Refining a nanobody against a competence-specific regulator

The starting design is a nanobody of 121 residues, set against a largely helical surface of a competence-specific regulator from Amphritea balenae. The target shown may be one domain of that protein. All structures and binding effects here are computed, and none has been tested by experiment.

Target sequence: MAALPGLGPKSAQWLAQVGIITEQQLRKLGPVRAFLLLERGCSVKPSLNFLYAMVGALEERHWQDVALHDKARLLMELESYREMDQFFE

Starting nanobody: QVQLVESGGGSVQAGGSLRLSCAASGYLDDIDPIAWFRQAPGKGDERVAVIYIITGYTNYADSVKGRFTISQDNAKNTVYLQMNSLKPEDTALYYCASGGLGTTSRAGINWGQGTQVTVSS

Computed backbone of the complex, before any changes:
Amino acid sequence: MAALPGLGPKSAQWLAQVGIITEQQLRKLGPVRAFLLLERGCSVKPSLNFLYAMVGALEERHWQDVALHDKARLLMELESYREMDQFFE
Amino acid sequence: QVQLVESGGGSVQAGGSLRLSCAASGYLDDIDPIAWFRQAPGKGDERVAVIYIITGYTNYADSVKGRFTISQDNAKNTVYLQMNSLKPEDTALYYCASGGLGTTSRAGINWGQGTQVTVSS
């Protein structure tokens, strides 16, 4: 697996548990959908900080900057995609 | 707009197998996730299996786990539902649906028309 800048080996291990092993996969899927897959398929429930870290890795921003400026948008997207996932599951 | 067309339904005796196909009019990577649903007479819809195309992640309803397998063939833009050890209670109209990347409302879901599966005892 190729590591993303800003994500450590543990993060890569968790993403691999749900089939995300490349930056291209994460970028196409998007961090919010990846987070929802981890909630259901990973052995450890991910924290919101991990969501911010994935956004930061893709946008070359520190996860704390993401948490400060993008939290409301990300939480709304998370709830919308969660409802869609519940519909498909 | 992506169109989904199901095929492979039919009649089979209990214990038998069928493979359903869900052919997409576009690339599978652009429609994610894809799921199979079923509707038995007089009952509501049941979510049977889902596949997240980009990652290959799958999940199943408890009632079919171990008997059904969902898979994808990106070259053919087709998702399959392999149904083994079929039971009369599996009798239903089977249809696929896709959310598409970026779809956040049910109004944006693409639905197939369905294929009938009948399992006789």
């Amino acid at each position: 697996m190729a590591a993303l800048p800003g994500l450590g080996p543990k993060s890569a291990q968790w993403l691999a548990q749900v089939g995300i092993i490349t930056e291209q996969q994460l970028r196409k899927l998007g961090p919010v959908r990846a987070f929802l897959l981890l909630e259901r398929g990973c052995s450890v429930k991910p924290s919101l900080n991990f969501l911010y870290a994935m956004v930061g890795a893709l946008e070359e921003r520190h996860w704390q900057d993401v948490a400060l400026h993008d939290k409301a948008r990300l939480l709304m997207e998370l709830e919308s995609y969660r409802e869609m996932d519940q519909f498909f599951e | 707009q992506v169109q989904l067309v199901e095929s492979g339904g039919g009649s089979v005796q209990a214990g038998g197998s069928l493979r359903l196909s869900c052919a997409a009019s576009g690339y599978l990577d652009d429609i994610d996730p894809i799921a199979w649903f079923r509707q038995a007479p007089g009952k509501g819809d049941e979510r049977v299996a889902v596949i997240y195309i980009i990652t290959g992640y799958t999940n199943y309803a408890d009632s079919v786990k171990g008997r059904f397998t969902i898979s994808q063939d990106n070259a053919k833009n087709t998702v399959y539902l392999q149904m083994n050890s079929l039971k009369p209670e599996d009798t239903a109209l089977y249809y696929c649906a896709s959310g598409g990347l970026g779809t956040t409302s049910r109004a944006g879901i693409n639905w197939g028309q369905g294929t009938q599966v009948t399992v006789s005892s």

Numbering runs sequentially along each chain, without an antibody scheme. The binder's CDR1 forms salt bridges from D30 and D32 to target K28 and R33. CDR2 lies over target G19, I20, Q25, K28, L29 and L37, with its Y52 hydrogen bonding to R40 and D85. CDR3 reaches target K28, S80, Y81 and M84. Near the target's C-terminus, F87 and F88 sit among binder residues P33, A35, F37, R47, R106, I109 and W111. Each mutant is built on the current lead, initially this design, and compared with it.

Once S98F and T104Y are adopted in CDR3, the binder is predicted to bind more loosely. In the lead, S98 grazes target F88 and T104 rests on target S80 and Y81. The mutant has no reliable pose. Two new aromatic rings may crowd the interface, but their effects cannot be separated, and neither is kept.

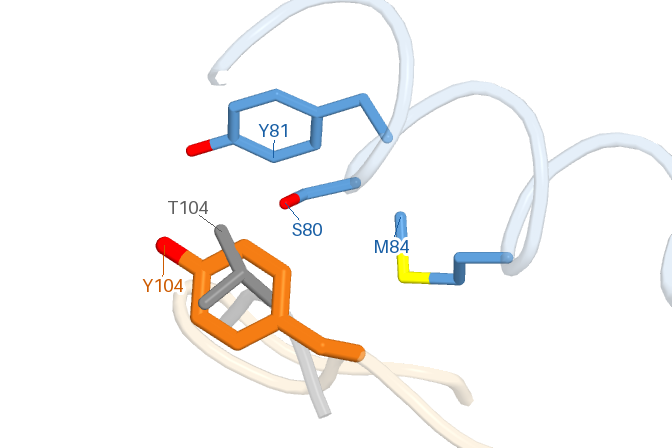
T104Y beside target S80, Y81 and M84, with the old side chain gray, the new one orange and the target's residues blue. In every panel, a dashed line is a polar contact in that particular model; only those that persist from model to model count as bonds in the text.

Grafting T55V onto CDR2 improves the predicted grip. Threonine lies against target G19 and I20, while valine retains only G19. Valine has nearly the same shape, with a methyl in place of the hydroxyl, so the gain may come from sparing a polar group a nonpolar setting. This mutant becomes the current lead.

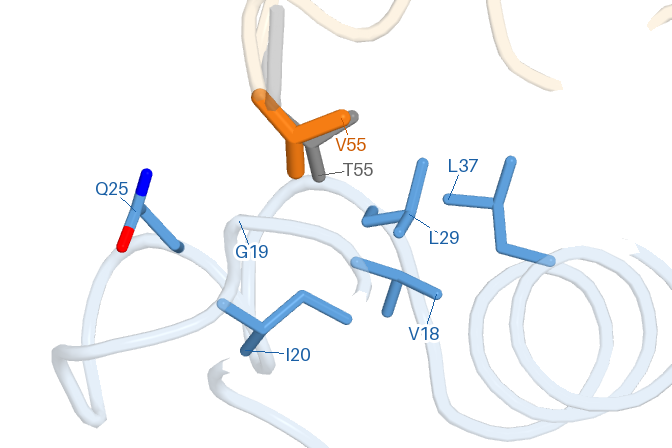
T55V with target V18, G19, I20, Q25, L29 and L37.

The pair P33D and S98Y strongly disfavors modeled binding. Binder P33, in CDR1, leans on target F88, which S98 only brushes. The mutant cannot be placed with confidence. A charge beside the phenyl ring, the loss of proline's rigidity or the bulk of tyrosine could each be responsible. The lead is unchanged.

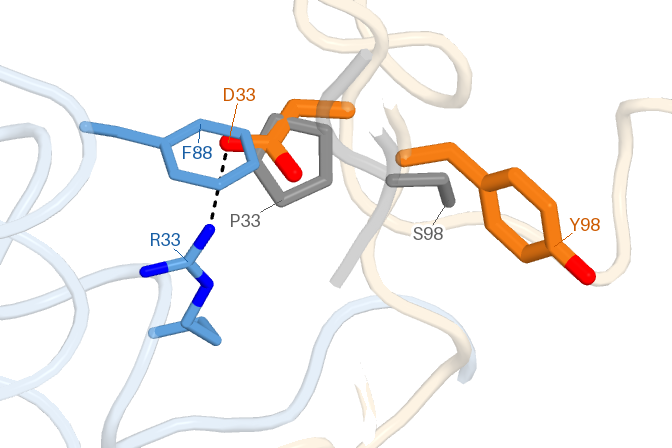
P33D and S98Y with target R33 and F88.

Once G99A and R106L are made in CDR3, the binder is expected to grip the target far more tightly. G99 scarcely reaches target F88, whereas alanine meets both M84 and F88. R106 contacts only target F87, whereas leucine also lies against E83 and M84. Elsewhere, binder D30 loses its salt bridge to target K28 and I109 leaves F88, while D29 gains a backbone hydrogen bond to K28, D32 settles against R33 and V55 reaches Q25. Fuller nonpolar packing around target M84 is a plausible explanation, though the credit belongs to the pair. Both changes enter the lead.

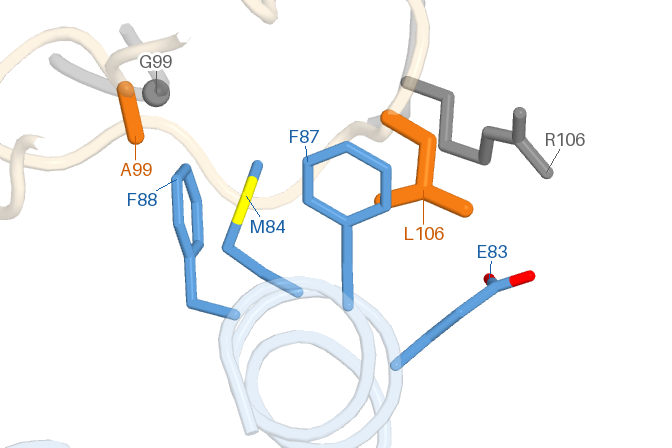
R106L and G99A with target E83, M84, F87 and F88.

With I54L, L101F and T103S, predicted affinity improves. In CDR2, L54 keeps isoleucine's contacts with target K28 and L29 but gives up those with Q25, including a backbone hydrogen bond. In CDR3, F101 adds target R33 to the K28 contact that leucine makes, and S103 stays at the fringe of Y81 and M84. Binder D29 and D32 lose their backbone hydrogen bonds, and D32 its packing on R33. The ring may compensate, since aromatic faces suit lysine and arginine side chains. All three changes are carried forward.

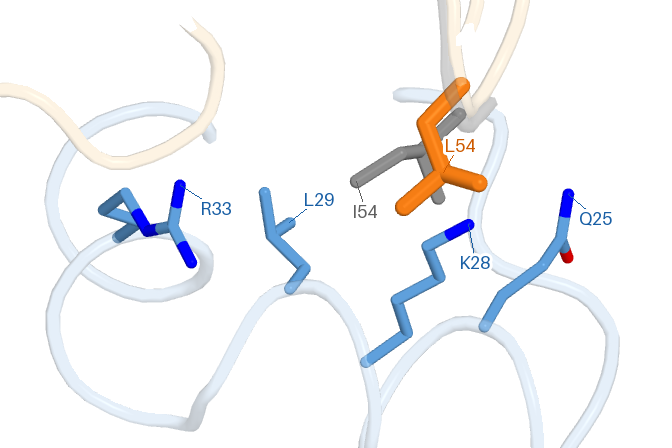
I54L with target Q25, K28, L29 and R33.

Once V55I, S98G and A99G are adopted, the binder is predicted to bind much more loosely, and no dependable pose emerges. Isoleucine enlarges the side chain over target G19, while the glycines remove S98's slight touch on F88 and the methyl that A99 sets against M84 and F88. Lost packing and a floppier CDR3 are possible causes. The mutant is discarded.

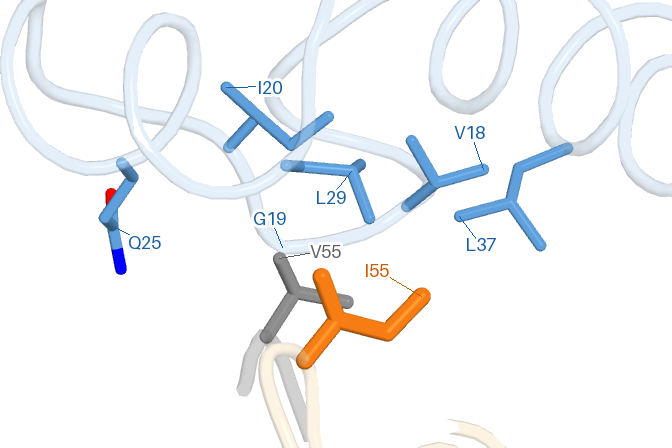
V55I with target V18, G19, I20, Q25, L29 and L37.

Grafting A97L, G100D and A107S onto CDR3 leaves the predicted grip about the same. A97 only skims target F88, and leucine reaches F87, but framework residues F37 and W111 lose their contact with that ring. Binder L54 gains a backbone hydrogen bond to target Q25. Positions 100 and 107 make no lasting contact before or after, which may explain their tolerance. The lead stays.

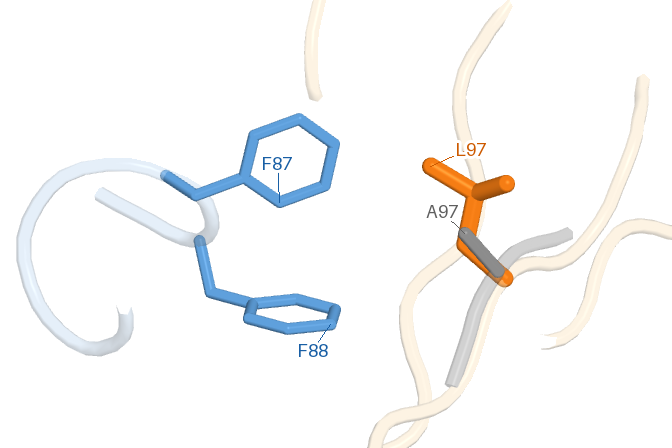
A97L, from the triple mutant, with target F87 and F88.

A97L alone has an essentially neutral influence on modeled binding. Leucine now lies against both target F87 and F88, while binder F37 again loses F87. The larger side chain seems to take over a neighbor's contact, for no net gain, and it is not retained.

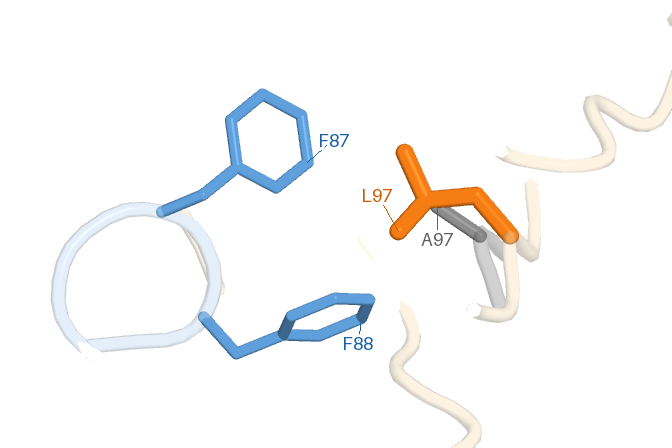
A97L as a single change, with target F87 and F88.

Once A35G, Y57K and L106F are made, the binder is expected to grip far more loosely. In CDR1, glycine hardly reaches target F88, on which A35 rests. In CDR2, Y57 has come to span target V18, L37, R40 and G41, whereas lysine holds none of them steadily and brings a positive charge to the region of R40. F106 keeps leucine's partners, E83, M84 and F87. Binder Y52 shifts from target L37 to E89, forming a hydrogen bond there. The lost packing at 35 and 57 is the likelier cause, although no change is isolated. None is kept.

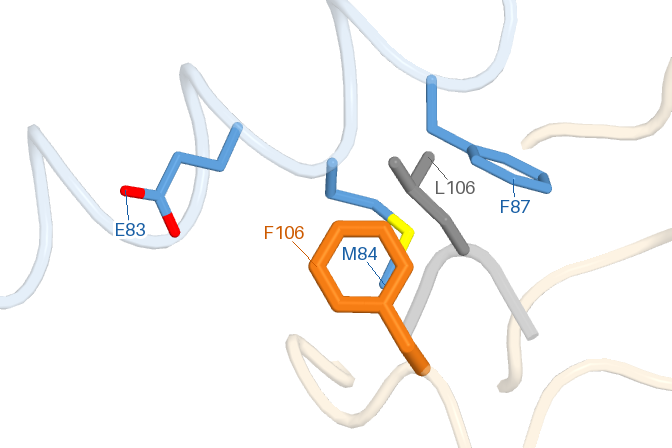
L106F with target E83, M84 and F87.

For the reversion F101L, predicted affinity is compromised. Leucine still touches target K28 but loses R33, and a new hydrogen bond from binder Y52 to target D85 does not make up the difference. This single change shows that phenylalanine is preferred here, probably because its ring spans both basic side chains. F101 remains.

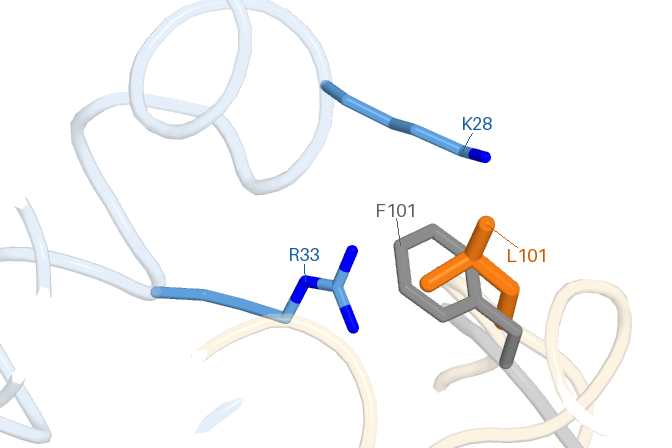
F101L with target K28 and R33.

Once A97L and A107S are adopted together, the binder is predicted to bind much as before. L97 again takes up target F87 as binder F37 lets it go, and position 107 has no stable partner as either alanine or serine. The lead keeps both alanines.

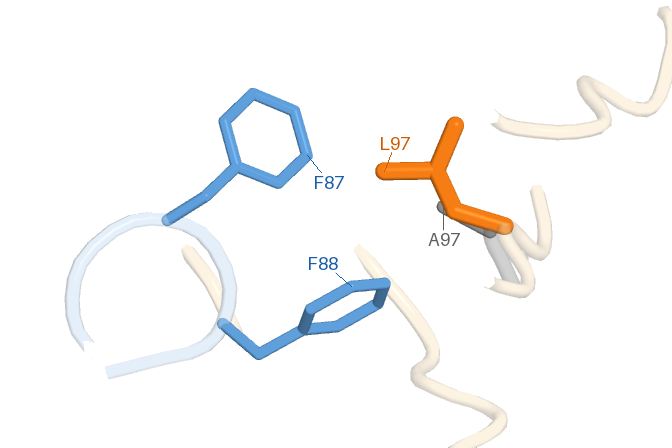
A97L, from the double mutant, with target F87 and F88.

Grafting Y52V and I109D onto the lead greatly loosens its predicted grip and leaves the pose uncertain. Binder Y52 lies on target L37 and hydrogen bonds to R40, a double role that valine cannot fill. I109, in CDR3, covers target M84 and F87, where aspartate would put a charge against nonpolar groups. Either change could be costly, and both are dropped.

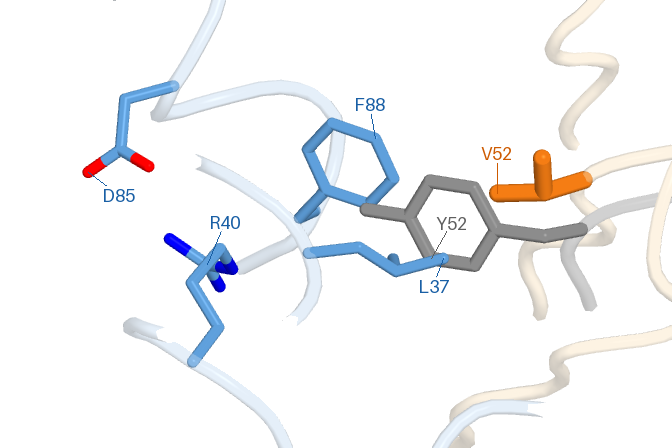
Y52V with target L37, R40, D85 and F88.

The combination of Y57G, S98N and I109V strongly disfavors modeled binding, with no trustworthy pose. Glycine removes the ring that covers target V18, L37, R40 and G41. Asparagine enlarges the residue next to target F88, and valine shortens the one on M84 and F87. Losing the tyrosine is the most drastic step, but its share of the effect is unknown. The lead stands.

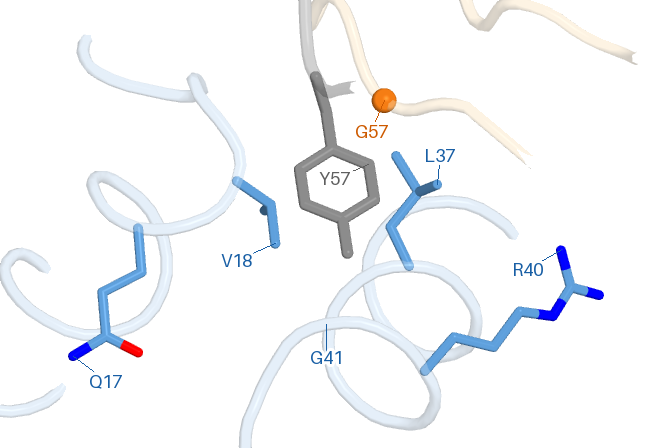
Y57G with target Q17, V18, L37, R40 and G41.

Once P33Q, L54A and S98N are made, the binder is expected to grip far more weakly. The lead sets P33 and, lightly, S98 against target F88, and L54 against K28 and L29. The mutant has no settled pose from which to read new contacts, but it plausibly weakens the fit in both regions. It is set aside.

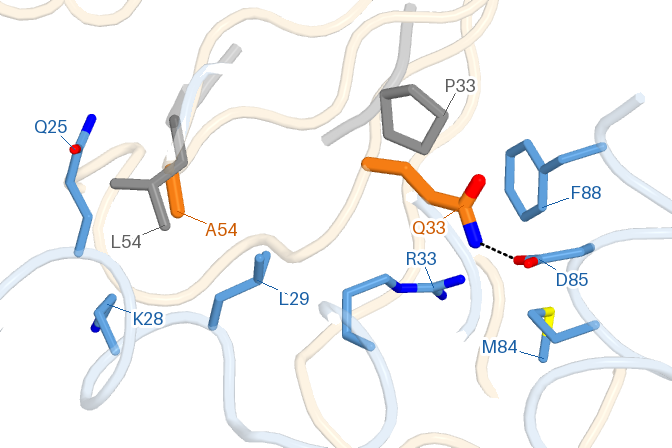
L54A and P33Q with target Q25, K28, L29, R33, M84, D85 and F88.

For S103F, predicted affinity is severely compromised. Serine sits at the edge of target Y81 and M84. Phenylalanine makes fuller contact with M84, but neighboring binder T104 loses target S80. The ring may push CDR3 out of position, although these contacts alone do not explain so large a loss. Serine is retained.

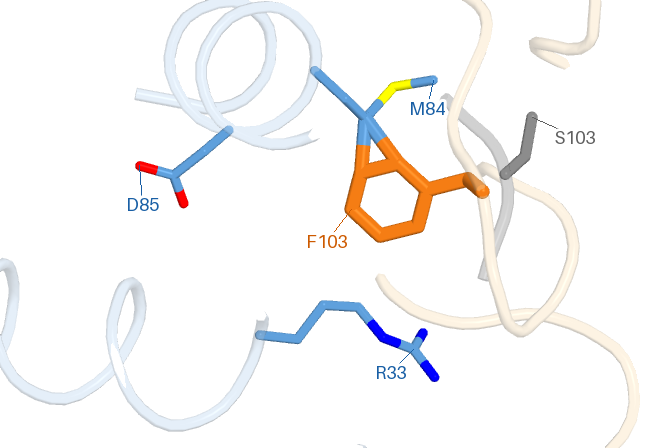
S103F with target R33, M84 and D85.

Once L54N is adopted, the binder is predicted to bind far more loosely. Asparagine stays against target K28 and hydrogen bonds to it, and binder Y52 gains a hydrogen bond to target D85, but the contact with L29 disappears. Since isoleucine and leucine both reach L29, nonpolar packing here appears to be worth more than the added hydrogen bonds. L54 stays.

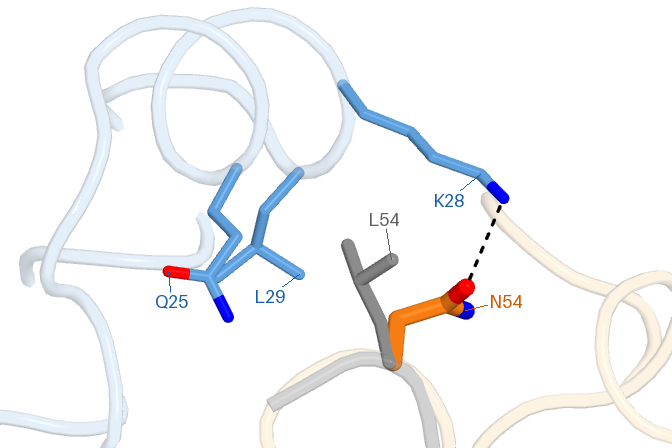
L54N with target Q25, K28 and L29.

Grafting Y52M and F101Y onto the lead sharply loosens its predicted grip, and the mutant's pose is unresolved. Methionine cannot reproduce the hydrogen bond from tyrosine's hydroxyl to target R40, while Y101 adds a hydroxyl to the ring lying on target K28 and R33. The two effects cannot be told apart, and neither change is kept.

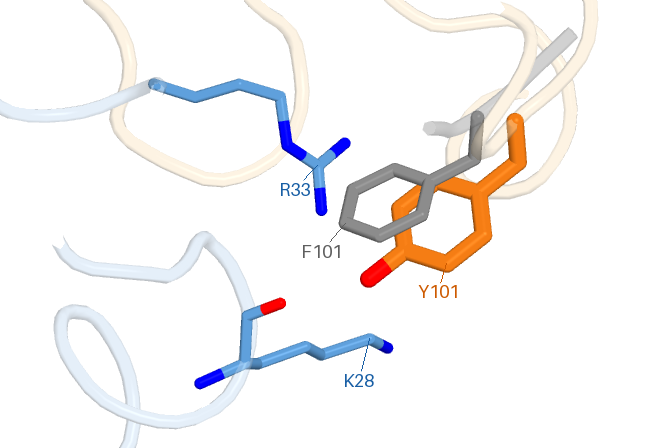
F101Y with target K28 and R33, shown with the mutant laid onto the lead's pose.

The best design overall therefore carries I54L, T55V, G99A, L101F, T103S and R106L. Its modeled interface is confident, and its predicted binding is far better than that of the starting design.

Final nanobody: QVQLVESGGGSVQAGGSLRLSCAASGYLDDIDPIAWFRQAPGKGDERVAVIYILVGYTNYADSVKGRFTISQDNAKNTVYLQMNSLKPEDTALYYCASAGFGSTSLAGINWGQGTQVTVSS

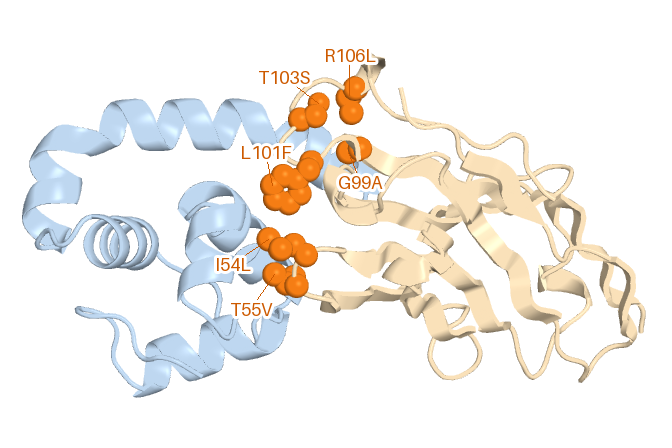
The final complex, with the target pale blue, the binder pale orange and the side chains that differ from the start as orange spheres.

The predictions favor a binder that covers target M84, F87 and F88 with closely fitting nonpolar groups: alanine at 99, leucine at 106 and isoleucine at 109, supported by P33, A35, F37 and W111. Across target G19, K28, L29 and R33, they favor valine at 55, an aliphatic side chain such as leucine at 54, and phenylalanine at 101. Binder tyrosines 52 and 57 cover target L37 and R40, and T104 rests on S80 and Y81. The tyrosines are best preserved, as are P33, S98 and I109, since every mutant altering them is predicted to bind worse, though always with other changes present. The tested substitutions at 97, 100 and 107 bring no predicted benefit. The clearest things to avoid are a bulky ring at 103 and a polar replacement at 54 that gives up target L29 for a hydrogen bond.